The target is Sigma 54 modulation protein / S30EA ribosomal protein, from Alphaproteobacteria.

Target sequence: MLVQINTDNRVEGNEVANAAIEERLRERLSRFADRLTRVEVHVRDVDGDRNGGQGIAVSLEARPAGGQPIAVNDQAATVDSAVAGALRKAVDILDRSFAKQDAVR

Starting nanobody, numbered sequentially along the chain: EVQLVESGGGLVQPGGSLRLSCAASGFTFSASFLSWVRQAPGKGLEWVAVILSIGGRTDYVDSVKGRFTISRDNAKKSLYLQMNSLRAEDTAVYYCARVLFFIFGGLYPDIDVRGQGTLVTVSS

In silico complex, binder last:
């Protein structure tokens, strides 16, 4: 499973965050790893001055070996929260998609 | 408050063109997945096109590929649909929508918010 992490220069702790994001992603998606060819994550600071709970945006695309790609997004106050939310959505969609593909219920 | 306002609909003859616009406010436009969906008279909602937030990746329902183009302008917080070679079966109310996720290849997106719609009528 190829993992690509792209972060905005304005995202706090950029180089450390990328390594932590990749580790979290590989752990969370580990049971799908032999069925995914590529996962691409983009992290951006989209409203740095807004100081709301929603200043970090994450976009995640996952490409299965034998299916159609999926895309999810999430937005939160911190990188960790936005990444966690996107991964939760991705896991849920991949679980349903592979369950249908396997004809296992 | 999240708002999406569509415009540019109207009456057009088969083979004609229209450009739809959608003005967005109340959310982070540049971080959002956006879509055009439509509802023909007496029919359910049909997904038409989607554009992702980063990289500009797009997808279309097969019936409009090659004729319709989705685009976005993040600076203007606007979504567009260029519709060419229009056919009678394209007659519908067209809605701008924000979507939570998307599965490429024509499965329906999970629509979070949509506008009030703009009517497109294709008739000779």
């Amino acid at each position: 499973m190829l993992v690509q992490i792209n972060t905005d220069n304005r995202v706090e702790g950029n180089e450390v965050a990328n390594a932590a994001i990749e580790e979290r992603l590989r752990e969370r998606l580990s049971r799908f790893a032999d069925r995914l060819t590529r996962v691409e994550v983009h992290v951006r600071d989209v409203d740095g001055d807004r100081n709301g709970g929603q200043g970090i945006a994450v976009s995640l695309e996952a490409r299965p070996a034998g299916g159609q790609p999926i895309a999810v997004n999430d937005q939160a106050a911190t990188v960790d929260s936005a990444v966690a939310g996107a991964l939760r959505k991705a896991v849920d969609i991949l679980d349903r998609s592979f369950a249908k593909q396997d004809a296992v219920r | 408050e999240v708002q999406l306002v569509e415009s540019g609909g109207g009456l057009v003859q088969p083979g004609g063109s229209l450009r739809l616009s959608c003005a967005a406010s109340g959310f982070t436009f540049s971080a959002s997945f956006l879509s055009w969906v439509r509802q023909a008279p007496g029919k359910g909602l049909e997904w038409v096109a989607v554009i992702l937030s980063i990289g500009g990746r797009t997808d279309y329902v097969d019936s409009v590929k090659g004729r319709f183009t989705i685009s976005r302008d993040n600076a203007k917080k606007s979504l567009y649909l260029q519709m060419n070679s229009l056919r009678a079966e394209d007659t519908a109310v067209y809605y701008c929508a924000r979507v939570l996720f998307f599965i490429f290849g024509g499965l329906y997106p999970d629509i979070d918010v949509r506008g009030q719609g703009t009517l497109v009528t294709v008739s000779s």

All structures and binding outcomes here are computational estimates, and none has been measured.

## Glutamine in place of Leu52

At first pass, glutamine in place of Leu52 seems to hurt predicted binding relative to the reference, the best design so far (here, the starting nanobody). This CDR2 leucine rests against the target's Glu61 and Ala71. With glutamine there is no reliable model of the complex, but a polar amide may be a poor substitute for that greasy contact.

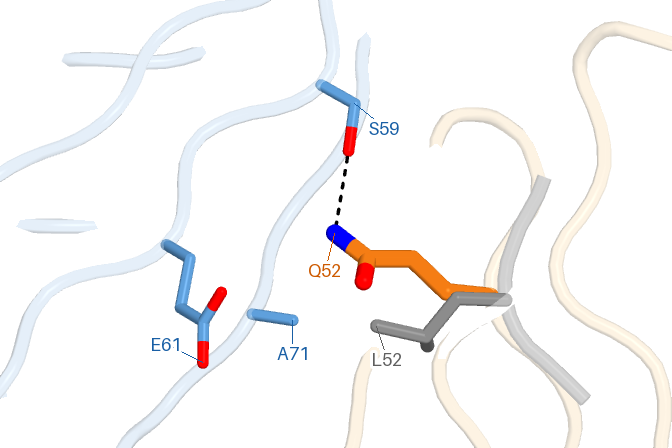
Binder Leu52 (gray) and its glutamine replacement (orange), with target Ser59, Glu61 and Ala71 (blue). Throughout, dashed lines are the polar contacts of just the one model drawn; a bond that most other predictions lack is treated as absent in the text.

## Valine in place of Phe33

Compared with the reference, the binder carrying valine in place of Phe33 shows a loss of predicted affinity. The CDR1 ring lies across Ala71, Val72 and Asn73 on a target strand. Valine is probably too short to cover this stretch, though the variant cannot be placed with confidence.

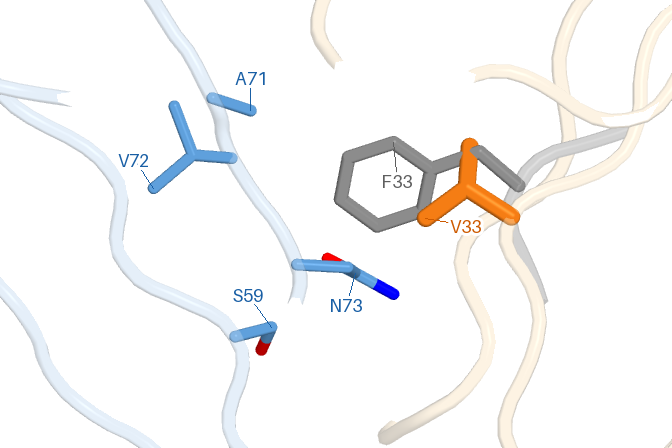
Valine in place of Phe33, near target Ala71, Val72 and Asn73.

## Valine in place of Ile103

Calculations indicate that valine in place of Ile103 is roughly neutral toward complex formation. Either side chain at this CDR3 position meets the target's Ile70, so isoleucine's extra carbon appears to add little. The reference keeps isoleucine.

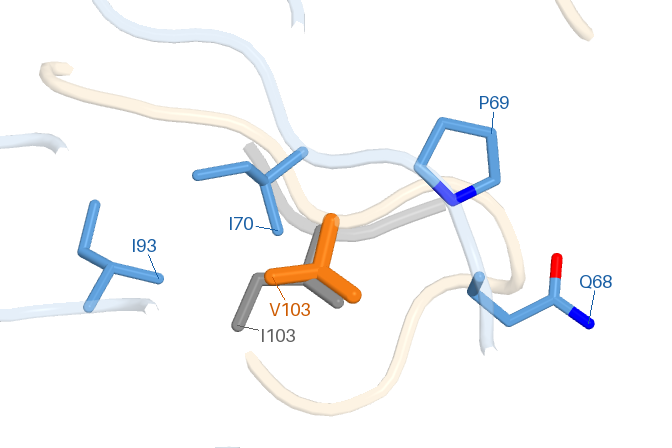
Valine in place of Ile103, near target Pro69, Ile70 and Ile93.

## Phenylalanine in place of Ile54

Phenylalanine in place of Ile54 in the binder strengthens modelled binding. The CDR2 isoleucine sits against the target's His42, Arg44 and Ser59, and the ring keeps those contacts while reaching Val46 and Ala57. The added nonpolar packing seems to outweigh a lost backbone hydrogen bond between binder Ser30 and target Arg44. This variant becomes the reference.

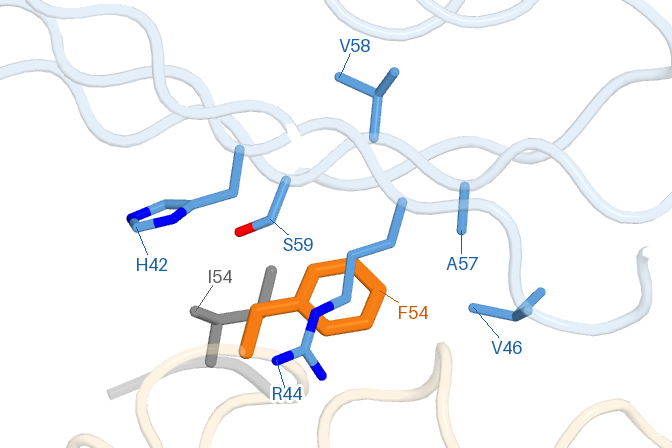
Phenylalanine in place of Ile54, with target His42, Arg44, Val46, Ala57 and Ser59.

## Methionine in place of Phe33

A quick look at methionine in place of Phe33 suggests that it hurts predicted binding. In the reference, the ring contacts target Ser59 as well as Ala71, Val72 and Asn73. Methionine, like valine, yields no dependable bound structure, hinting that this site needs a broad, flat side chain as well as a hydrophobic one.

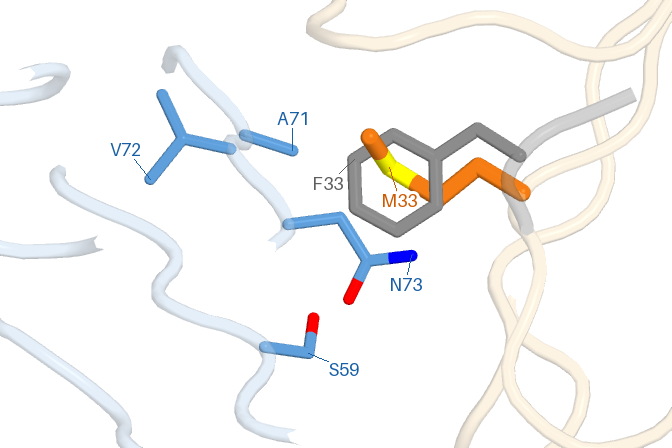
Methionine in place of Phe33, with target Ser59, Ala71, Val72 and Asn73.

## Methionine in place of Phe54

Against the reference, the binder with methionine in place of Phe54 loses computed affinity. Methionine still meets target His42 and Arg44 but gives up Val46, Ala57 and Ser59, and binder Leu52 loses its packing against target Glu61. Binder Ser30 regains its hydrogen bond to Arg44, apparently too little to compensate.

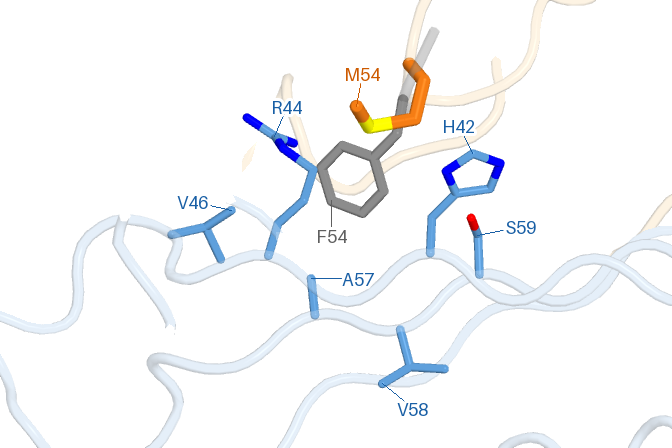
Methionine in place of Phe54, with target His42, Arg44, Val46 and Ala57.

## Glutamate in place of Ser30

According to the calculations, glutamate in place of Ser30 favors complex formation. Both residues only graze the target's Val46 from CDR1, so direct contacts do not explain the gain. Longer-range attraction to a positive charge such as target Arg50 is one possibility. Glu30 joins Phe54 in the reference.

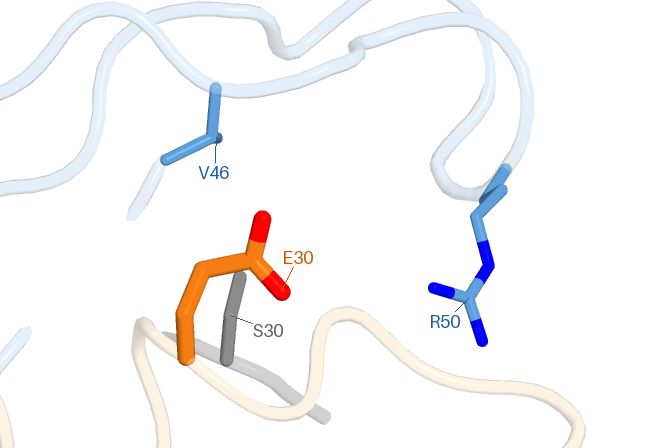
Glutamate in place of Ser30, near target Val46 and Arg50.

## Tyrosine in place of Phe54

Tyrosine in place of Phe54 is predicted to weaken binding. Phenylalanine nestles among target His42, Arg44, Val46 and Ala57, whereas tyrosine merely brushes Arg44. The added hydroxyl may lack room or a suitable partner, keeping the ring from settling in.

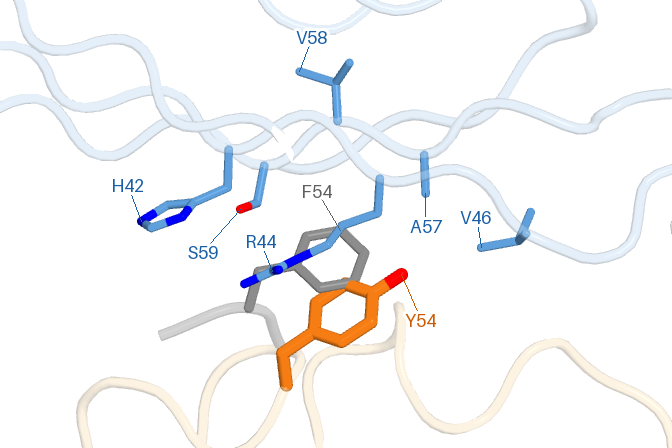
Tyrosine in place of Phe54, with target His42, Arg44, Val46 and Ala57.

## Proline in place of Phe104

On a first look, proline in place of Phe104 seems to hurt modelled binding badly. The CDR3 phenylalanine leans on target Pro69, and their backbones share a hydrogen bond. The new proline touches target Gln68 and Pro69 but has no amide hydrogen to donate. Losing that bond, along with the large ring, likely explains the drop.

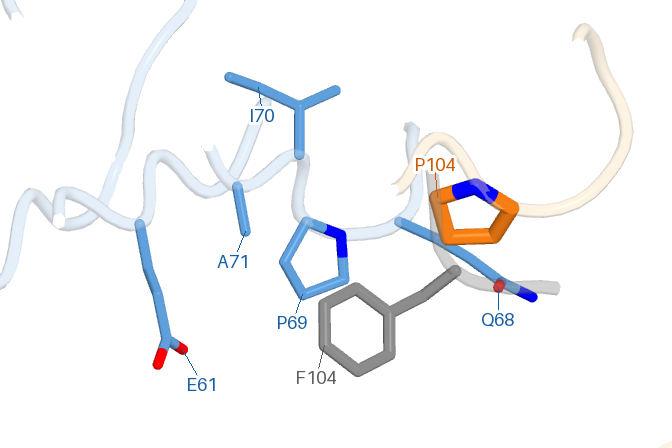
Proline in place of Phe104, near target Gln68, Pro69 and Ile70.

## Proline in place of Phe102

Relative to the reference, the binder carrying proline in place of Phe102 shows a large loss of predicted affinity. Phe102 pairs its backbone with that of target Ala71 through a hydrogen bond. The variant has no trustworthy bound model, but proline's constrained backbone and missing amide hydrogen would plausibly disrupt this pairing of CDR3 with the target strand.

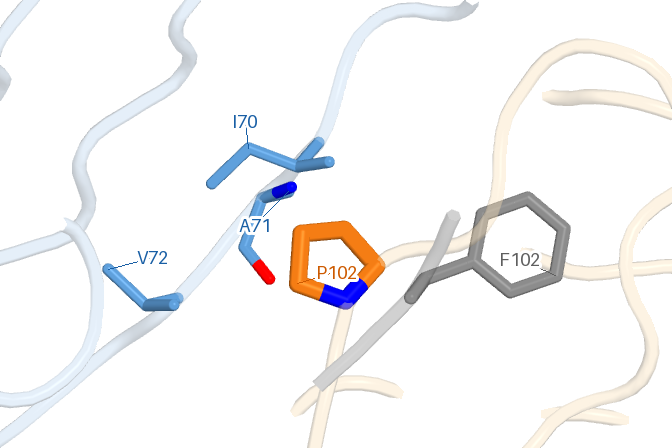
Proline in place of Phe102, overlaid on the reference's pose, with target Ile70, Ala71 and Val72.

## Serine in place of Gly55

Calculations indicate that serine in place of Gly55 favors complex formation. The CDR2 glycine hardly reaches target His42, while serine sits against it and forms a hydrogen bond with target Glu61. A small hydroxyl-bearing side chain seems well suited to this polar patch. The reference now carries Glu30, Phe54 and Ser55.

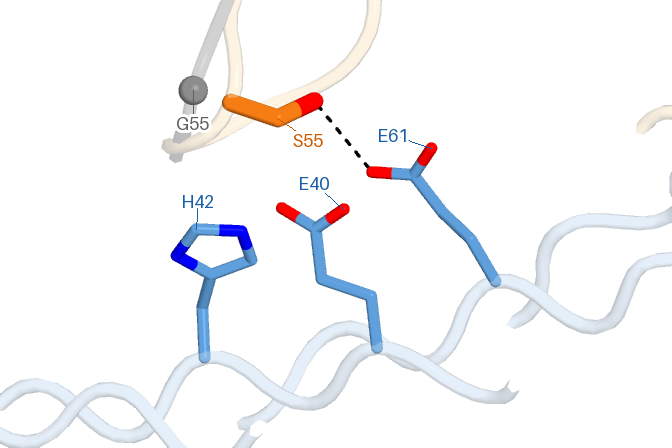
Serine in place of Gly55, with target Glu40, His42 and Glu61.

## Histidine in place of Phe54

Histidine in place of Phe54 in the binder greatly weakens computed binding. It keeps target His42, Arg44 and Ala57, loses Val46, and adds Val58 and Ser59, with a hydrogen bond to the latter. Those contacts alone would not suggest such a drop. Burying a polar ring may cost more than the new bond repays.

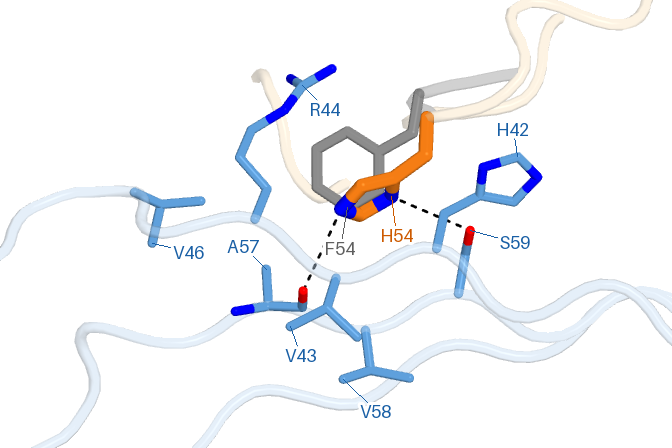
Histidine in place of Phe54, with target His42, Arg44, Val46, Ala57, Val58 and Ser59.

## Tryptophan in place of Glu30

A quick pass on tryptophan in place of Glu30 points to much poorer predicted binding. Glutamate only skims target Val46 and Asp47, while tryptophan presses against Arg44, Val46 and Asp49 and hydrogen-bonds to Asp49. The richer contacts leave the loss unexplained, though removing the charge or forcing in a bulky ring could be responsible.

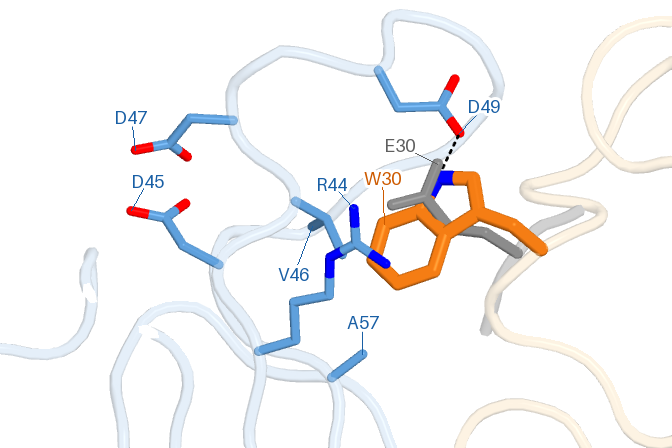
Tryptophan in place of Glu30, with target Arg44, Val46, Asp47 and Asp49.

## Asparagine in place of Phe54

Compared with the reference, the binder with asparagine in place of Phe54 shows a steep fall in expected affinity. Asparagine touches target His42 and hydrogen-bonds to Ser59, but the packing against Arg44, Val46 and Ala57 is gone. As with histidine, a polar bond seems a poor trade for a nonpolar ring.

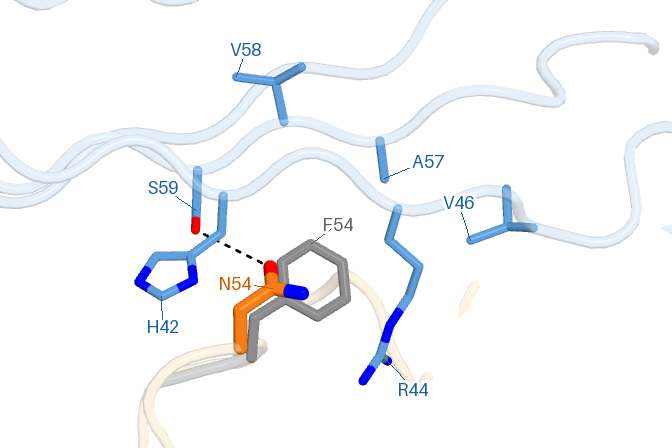
Asparagine in place of Phe54, with target His42, Arg44, Val46, Ala57 and Ser59.

## Tyrosine in place of Ala31

The calculations suggest that tyrosine in place of Ala31 strongly disfavors complex formation. This CDR1 alanine lies close enough to target Asn73 to make a backbone hydrogen bond. No convincing complex emerges with tyrosine, perhaps because so close an approach leaves no space for a ring.

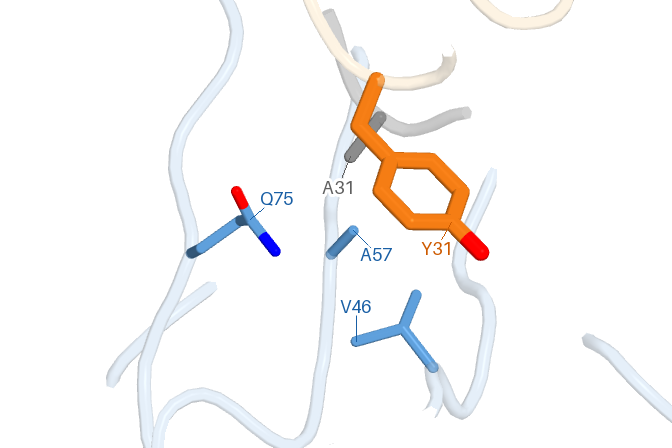
Tyrosine in place of Ala31, near target Val46, Ala57 and Gln75.

## Tryptophan in place of Ala31

Tryptophan in place of Ala31 sharply weakens predicted binding. Its bound arrangement is also uncertain, so the fate of the hydrogen bond to target Asn73 is unknown. The similar results for both large aromatics support the idea of crowding, and alanine stays.

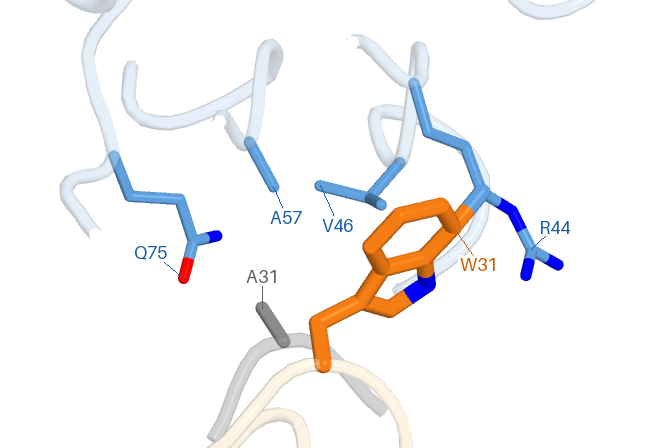
Tryptophan in place of Ala31, near target Arg44, Val46, Ala57 and Gln75.

## What the predictions favor

The best design overall has glutamate in place of Ser30, phenylalanine in place of Ile54 and serine in place of Gly55. It is predicted to bind far better than the starting nanobody, with moderate confidence in the modelled interface.

Final sequence: EVQLVESGGGLVQPGGSLRLSCAASGFTFEASFLSWVRQAPGKGLEWVAVILSFSGRTDYVDSVKGRFTISRDNAKKSLYLQMNSLRAEDTAVYYCARVLFFIFGGLYPDIDVRGQGTLVTVSS

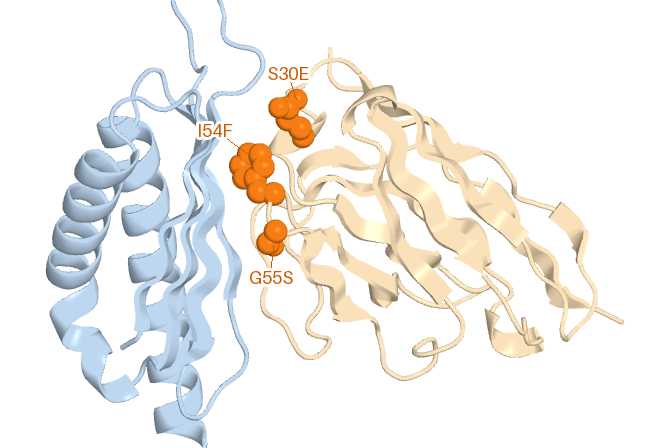
The final complex, with the target in pale blue, the binder in pale orange and the side chains that differ from the start as orange spheres.

The predictions favor a binder that covers the target's strands with well-fitted hydrophobic side chains: Phe33 over Ala71 to Asn73, Leu52 against Glu61 and Ala71, and Phe54 among His42, Arg44, Val46 and Ala57. In CDR3, Phe102 and Phe104 supply backbone hydrogen bonds, and either isoleucine or valine serves at 103.

Around this core, the models prefer a small alanine at 31, glutamate at 30 and a serine at 55 that bonds to target Glu61. The binder's Thr28 hydrogen-bonds to target Gln75, its Arg57 forms a salt bridge with Glu61, and its Phe101 rests on Val72 and Ile93, though no mutation tests these roles.

The predictions argue against proline at 102 or 104, bulky rings at 30 or 31, glutamine at 52, and smaller or more flexible substitutes for Phe33 and Phe54. Polar side chains at 54 are disfavored too, even when they add a hydrogen bond.